# Tuning a minibinder against adenylosuccinate lyase

A tryptophan juts from a helix of Flavobacteriia adenylosuccinate lyase, surrounded by greasy side chains and glutamates. Our 91-residue minibinder meets this patch with its second and fourth helices.

Target sequence: MDALVLKKELQNLKAYKEPRVRLGKICVELNLMTELILLCRPESGVSHQACWCLEQSFLLHESECYPHLKDICALFPTAINHSGMRSLTKIGYLVSKAYYSRKRHPLQSLLSIKMREQLVEGCFNELLTARGKTANLAFATKALFLLGQEFEWVHQQLPALIEEHLPNPQNAGYKSVAGKVLKNLNA

Starting binder: MKEVVKEILKKLIEAIEKDDKREARKQLVKLQIAIAELIEEGSSDDQEILNIFFSQLPGADSKMEYYKELYYIAKDKEKALKFFSEVLKEL

Predicted structure:
């Protein structure tokens, strides 16, 4: 499988979980992660399908993705749509969780200040714009709570930003995450 | 969209004048949401709004720097009143 075959497979990718998991595993096993990440870029024509696949690669083979963390983080400031950003905010949360863990984690030596700033930019912008996208809001909020330990301006704005989303009925599923984060911000 | 932004700015300026920090943060977040939505889906008519904001903060090279700079401006009462009043005047 090469980049052209990968792009064709991504063009046919639909909402079903099993094809995403299969393709995500294949990309790692065949060493196609560089090609996959390039296809995540907003101009590729298969951007959000590639992001869905990248999410599965990360979930299944996290440590195999570590050599690519610089390029993965560089996706966050780009104009990827909300369907792709749902996958990226999940990755951003998981990366942040590992980086700010009290336990030693290999990711802590790999995630530069610029990479952490890229995560902040993508997650903060997503929290501003992902109206009614419960999963996007939840992962972005959880990532920003962790990142805000380092980026004070993020923590200072996070309560007001969370509260701005709560009146929207489409965000009912967000309320549990929002409540937990607001409680922890006050602790 | 122009009228929405003007209303947010008026409320933000009033909250800053009154030293109402909670209300000022609420209105700042509403402003940031409005700016982010204009960047994402704004019409050509809405581009003038963005040009006014960017002209008043020329050192911000990224969306993150822009959102961060607005926060720090809003913390300084004198800077905030000057900045947001000038933006409102230009709108």
């Amino acid at each position: 499988m090469d980049a052209l075959v990968l792009k064709k497979e991504l063009q046919n990718l639909k909402a079903y979980k099993e094809p995403r998991v299969r393709l995500g595993k294949i990309c790692v096993e065949l060493n196609l992660m560089t090609e996959l990440i390039l296809l995540c870029r907003p101009e590729s024509g298969v951007s959000h399908q590639a992001c869905w696949c990248l999410e599965q690669s990360f979930l299944l083979h996290e440590s195999e993705c570590y050599p690519h963390l610089k390029d993965i983080c560089a996706l966050f400031p780009t104009a990827i749509n909300h369907s792709g950003m749902r996958s990226l905010t999940k990755i951003g949360y998981l990366v942040s969780k590992a980086y700010y863990s009290r336990k030693r984690h290999p990711l802590q030596s790999l995630l530069s200040i610029k990479m952490r700033e890229q995560l902040v930019e993508g997650c903060f912008n997503e929290l501003l714009t992902a109206r009614g996208k419960t999963a996007n809001l939840a992962f972005a909020t959880k990532a920003l709570f962790l990142l805000g330990q380092e980026f004070e301006w993020v923590h200072q704005q996070l309560p007001a930003l969370i509260e701005e989303h709560l009146p929207n009925p489409q965000n009912a599923g967000y309320k549990s995450v929002a409540g937990k984060v607001l409680k922890n911000l006050n602790a | 969209m122009k009228e929405v932004v003007k209303e947010i700015l008026k409320k933000l300026i009033e909250a800053i004048e009154k030293d109402d920090k909670r209300e000022a943060r609420k209105q700042l977040v509403k402003l940031q949401i409005a700016i982010a939505e204009l960047i994402e889906e704004g019409s050509s008519d809405d581009q003038e709004i963005l040009n006014i904001f960017f002209s008043q903060l020329p050192g911000a090279d990224s969306k993150m720097e822009y959102y961060k700079e607005l926060y720090y401006i809003a913390k300084d009462k004198e800077k905030a009143l000057k900045f947001f009043s000038e933006v409102l005047k230009e709108l």

The structures and binding effects described here are all computed, not measured. Each candidate adds mutations to the current lead, which begins as the starting binder.

## K26G + Y67L

What do K26G + Y67L do? Predicted binding is much weaker. Binder Y67 lay against target F124, L128 and the tryptophan, W153, and hydrogen-bonded to N125; leucine only grazes L128. Position 26 skims target A160 either way, so the lost ring is the likelier cause.

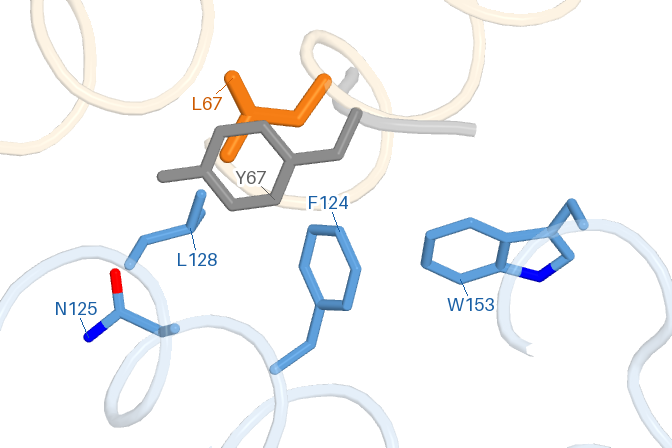
Y67L beside target F124, N125, L128 and W153, with the old side chain gray, the new one orange and target residues blue. Each close-up shows one of several predicted models, with close polar atoms joined by dashes; only those that persist from model to model count as bonds in the text.

## I33M + Y67W

How do I33M + Y67W fare? The modelled interaction gets stronger, and this becomes the current lead. Tryptophan keeps tyrosine's contacts with target F124, L128 and W153, though here without the N125 hydrogen bond. Methionine retains L128 and E164 but releases L161. The broader ring may cover the hydrophobic patch better, but either mutation could be responsible.

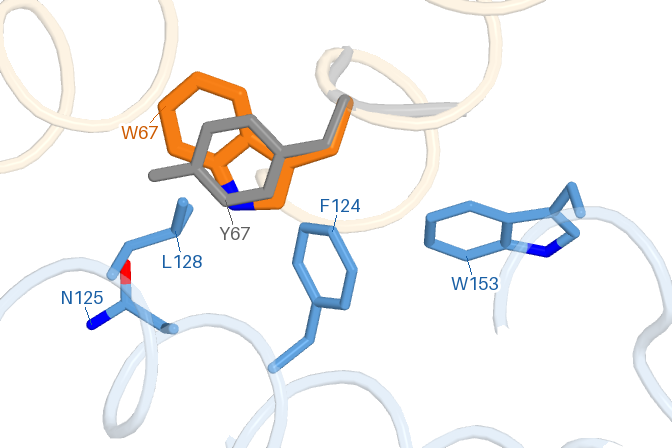
Y67W with target F124, N125, L128 and W153.

## R22K + K68R

Do R22K + K68R matter? Predicted binding holds level, so the lead stays. Binder position 22 loses a salt bridge to target E163, apparently a dispensable one, while arginine at 68 rests on W153 as lysine did.

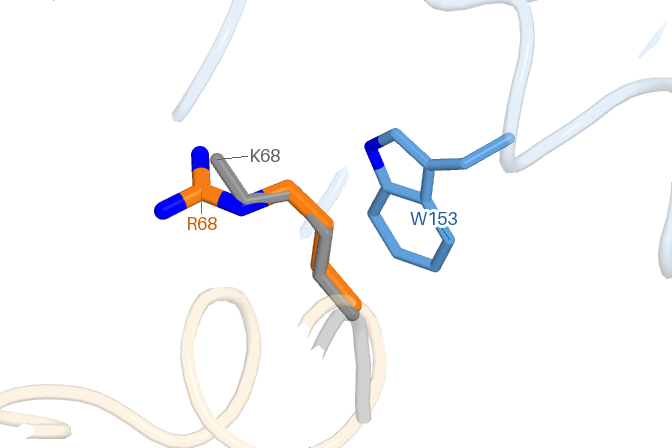
K68R beside target W153.

## M64F + E65R

What about M64F + E65R? This candidate is a better predicted binder and takes the lead. Phenylalanine keeps methionine's contacts with target E117, V120, E121 and W153, reaches F151, and adds a backbone hydrogen bond to E121. Position 65 has no lasting target contact in either form, suggesting the gain comes from seating a ring among aromatic neighbors.

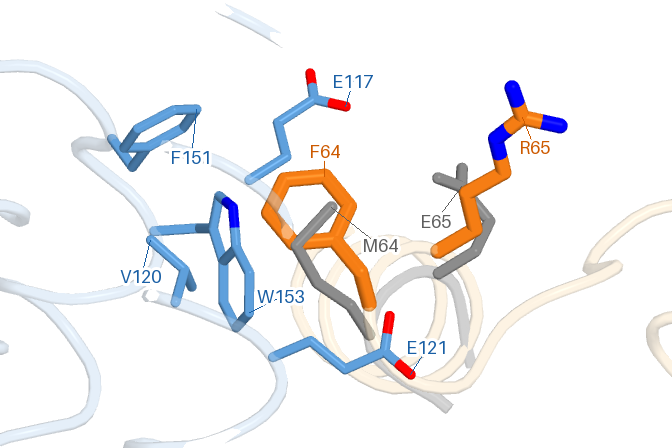
M64F + E65R with target E117, V120, E121, F151 and W153.

## M33F + W67F

Where do M33F + W67F leave things? The modelled interaction gets weaker. Binder F33 adds target L161, and F67 touches the same hydrophobic residues as tryptophan, but F64 loses its backbone bond to E121. A rigid ring at 33 or a smaller one at 67 may subtly shift the fit.

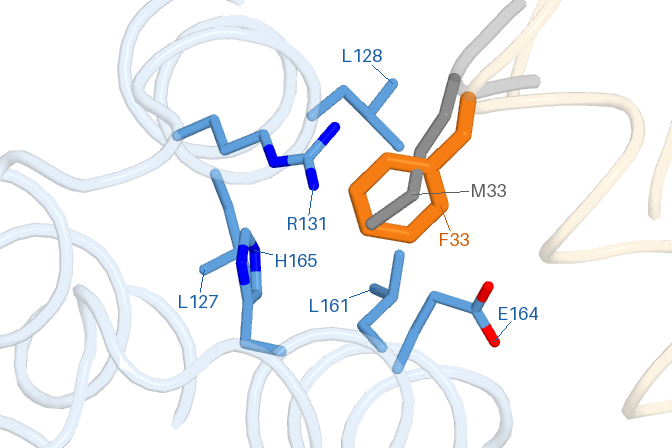
M33F among target L127, L128, R131, L161, E164 and H165.

## V29L + E40R

How does the binder take V29L + E40R? Predicted binding is weaker. Leucine extends beyond target A160 and L161 to E164, which binder K30 stops touching. Arginine preserves the hydrogen bond to target H82 and also leans on T129. These added contacts leave the decline unexplained.

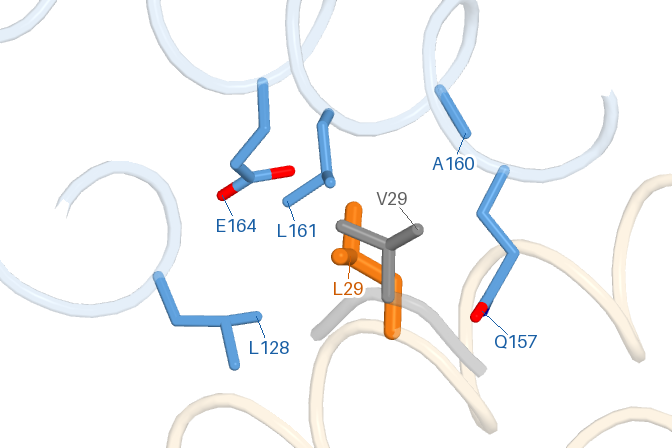
V29L near target L128, Q157, A160, L161 and E164.

## K26R + S62R

What follows from K26R + S62R? The result is a poorer predicted binder. Position 26 still just brushes target A160 and E164, and loop position 62 loses its faint touch on E121. Binder F64 slips off target E117 and F151, so the cost may be indirect.

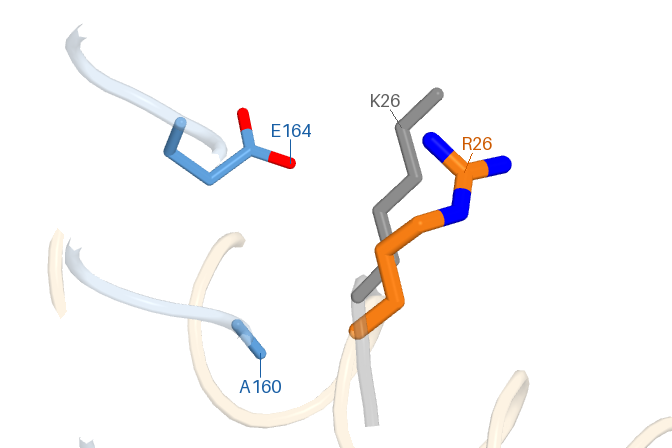
K26R near target A160 and E164.

## K63R + Y71F

Do K63R + Y71F make a difference? The modelled interaction is essentially unchanged, and neither is kept. Arginine adds target N125 to lysine's contact with E121. Phenylalanine lies against W153, Q156 and Q157 just as tyrosine did, suggesting the hydroxyl contributes little.

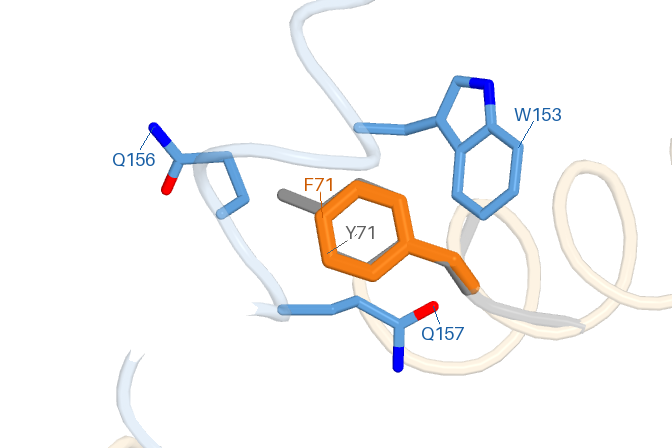
Y71F against target W153, Q156 and Q157.

## D46S + K63L

And D46S + K63L? Predicted binding is stronger, and both join the lead. Neither residue at 46 settles against the target, while leucine at 63 touches target E121 as lysine did. Leucine may suit the glutamate's nonpolar stem, but the contacts do not show why the pair helps.

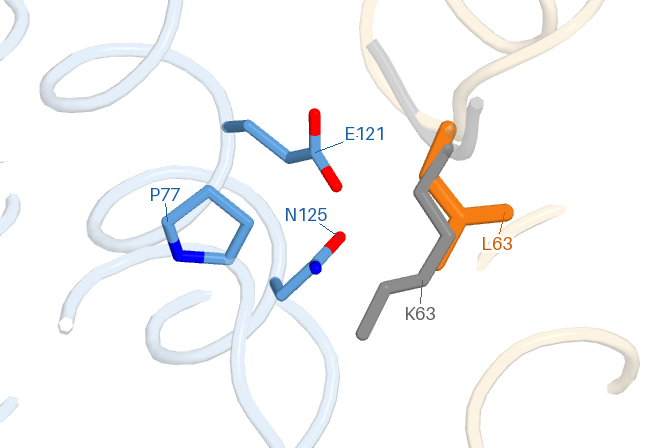
K63L with target P77, E121 and N125.

## V29Y + E40I

What happens with V29Y + E40I? The modelled interaction gets far weaker. Tyrosine leaves target A160 and reaches L128 and E164, both of which binder M33 loses. Isoleucine trades the H82 hydrogen bond for contact with target T129. The bulky ring plausibly crowds out its neighbor, though the mutations are not tested separately.

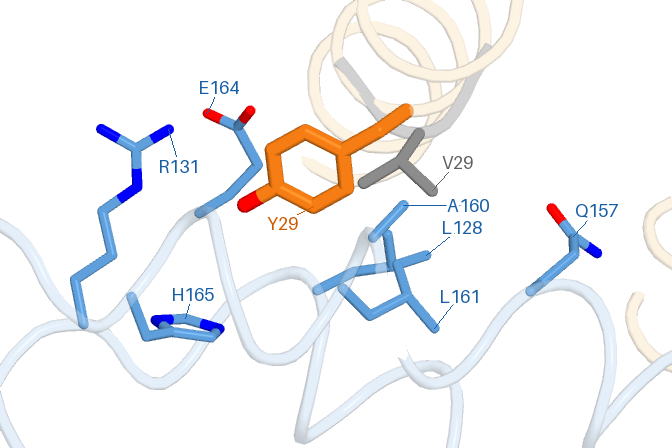
V29Y among target L128, R131, Q157, A160, L161, E164 and H165.

## S62V + W67Q

What is the effect of S62V + W67Q? This is a much poorer predicted binder. Glutamine still meets target F124 and L128, but loses W153 and the N125 hydrogen bond that tryptophan makes in the current lead. Valine at 62 drops a slight contact with target E121, and binder L63 and F64 loosen their hold there too. As with Y67L, removing the ring looks costly.

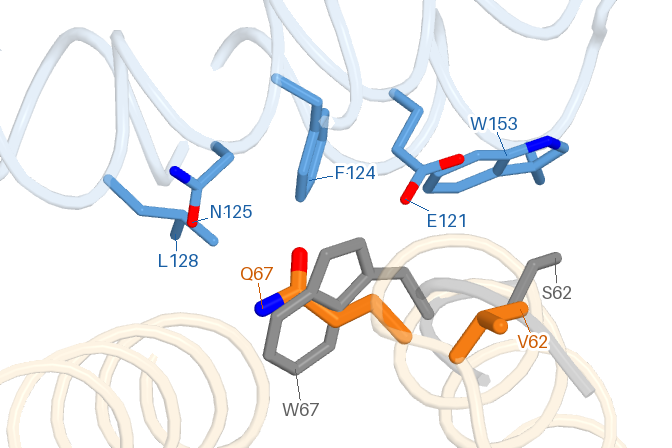
W67Q + S62V with target E121, F124, N125, L128 and W153.

## R25L + K30I

Do R25L + K30I shift anything? Predicted binding stays about the same, and so does the lead. Leucine nestles against target Q157 and A160, where arginine only skimmed the surface, and isoleucine takes over lysine's contact with E164. Neither position seems to need its positive charge.

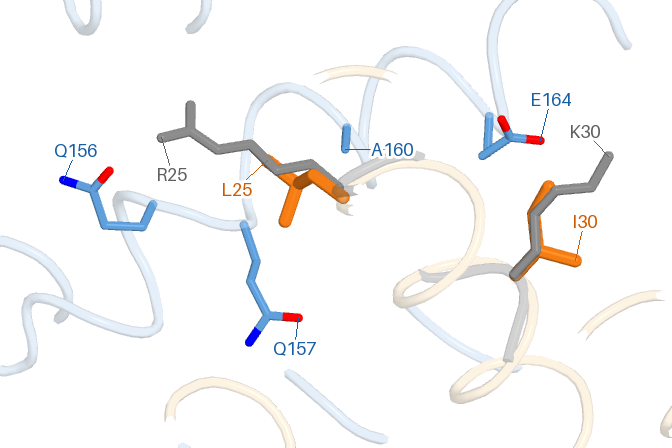
R25L + K30I beside target Q156, Q157, A160 and E164.

## F64V + K89E

How do F64V + K89E perform? The modelled interaction weakens. Valine retains target V120, E121 and W153 but gives up E117, F151 and the backbone hydrogen bond. Binder position 89 stays clear of the interface, which points to valine's short reach.

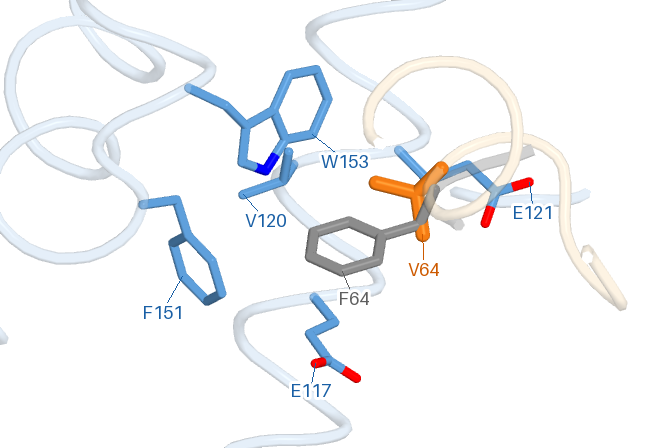
F64V with target E117, V120, E121, F151 and W153.

## M33I + F64A

What comes of M33I + F64A? Predicted binding is weaker. Restoring isoleucine at 33 swaps target H165 for L161. Alanine keeps the backbone bond to E121 but abandons E117, V120, F151 and W153. That bond probably cannot replace the ring's packing, though the change at 33 may also contribute.

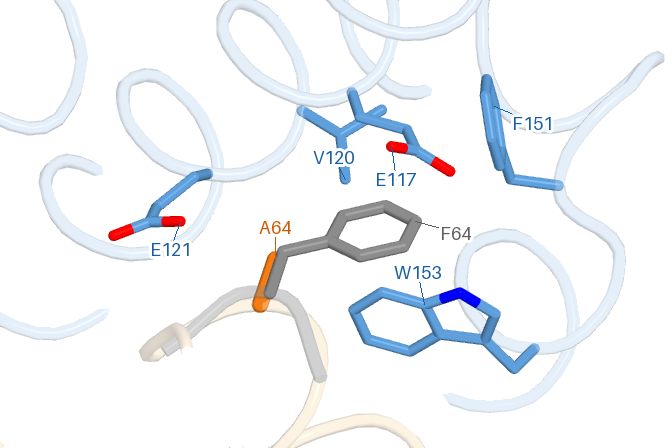
F64A with target E117, V120, E121, F151 and W153.

## E40D + Y72P

What do E40D + Y72P bring? They make a poorer predicted binder. The shorter aspartate misses target H82 and only grazes T129. Proline gives up tyrosine's contact with target W153 and, lacking a backbone NH, may also disturb the binder's fourth helix.

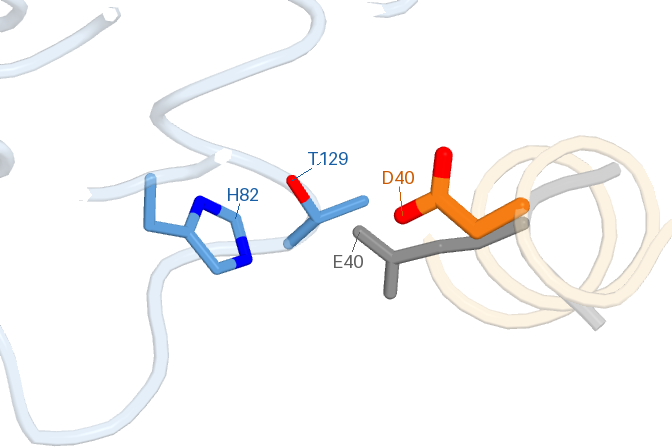
E40D near target H82 and T129.

## K30N + E40L

How do K30N + E40L compare? The modelled interaction hardly changes, and the lead stands. Asparagine loosens the contact with target E164, and leucine exchanges the H82 hydrogen bond for contact with T129. That bond therefore seems optional, casting more suspicion on V29Y and Y72P in the earlier pairs.

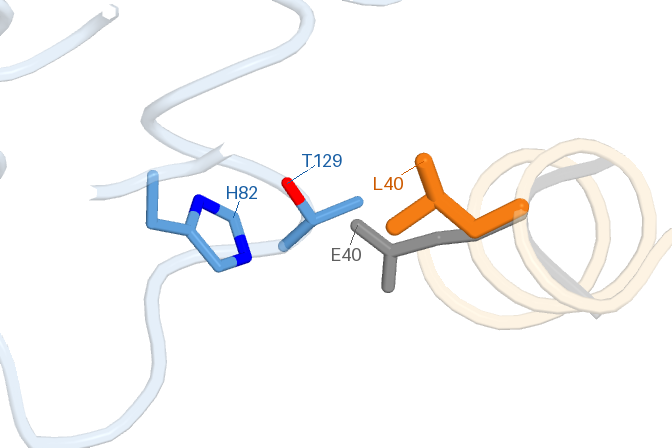
E40L near target H82 and T129.

## What this target wants

The best design carries I33M + D46S + K63L + M64F + E65R + Y67W. Its predicted binding is far stronger than the starting binder's, and its interface is modelled with confidence.

Final binder: MKEVVKEILKKLIEAIEKDDKREARKQLVKLQMAIAELIEEGSSDSQEILNIFFSQLPGADSLFRYWKELYYIAKDKEKALKFFSEVLKEL

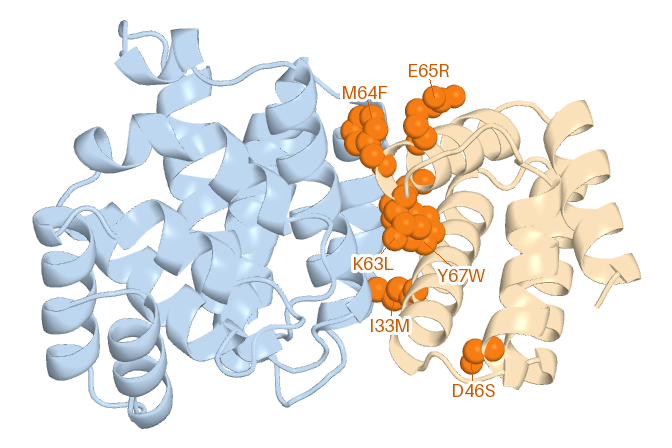
The whole final complex, with the target pale blue, the binder pale orange and side chains that differ from the start as orange spheres.

The predictions favor a cluster of aromatic rings from the binder's fourth helix around target W153. Position 64 prefers phenylalanine, which reaches target V120 and F151, and 67 prefers tryptophan, spanning F124, L128 and W153. Position 71 accepts tyrosine or phenylalanine, Y72 completes the cluster, and leucine suits neighboring 63.

On the binder's second helix, the models favor compact valine at 29, against target A160 and L161, and flexible methionine at 33, against L128, E164 and H165. Binder Q32 and A36 also cover L128, with Q32 hydrogen-bonding to target Q157. Charges at binder positions 22, 25, 30 and 40 appear negotiable.

Since every mutation came paired, individual preferences remain inferences. With that caveat, the predictions argue against small side chains at 64, nonaromatic ones at 67, extra bulk at 29 and proline at 72.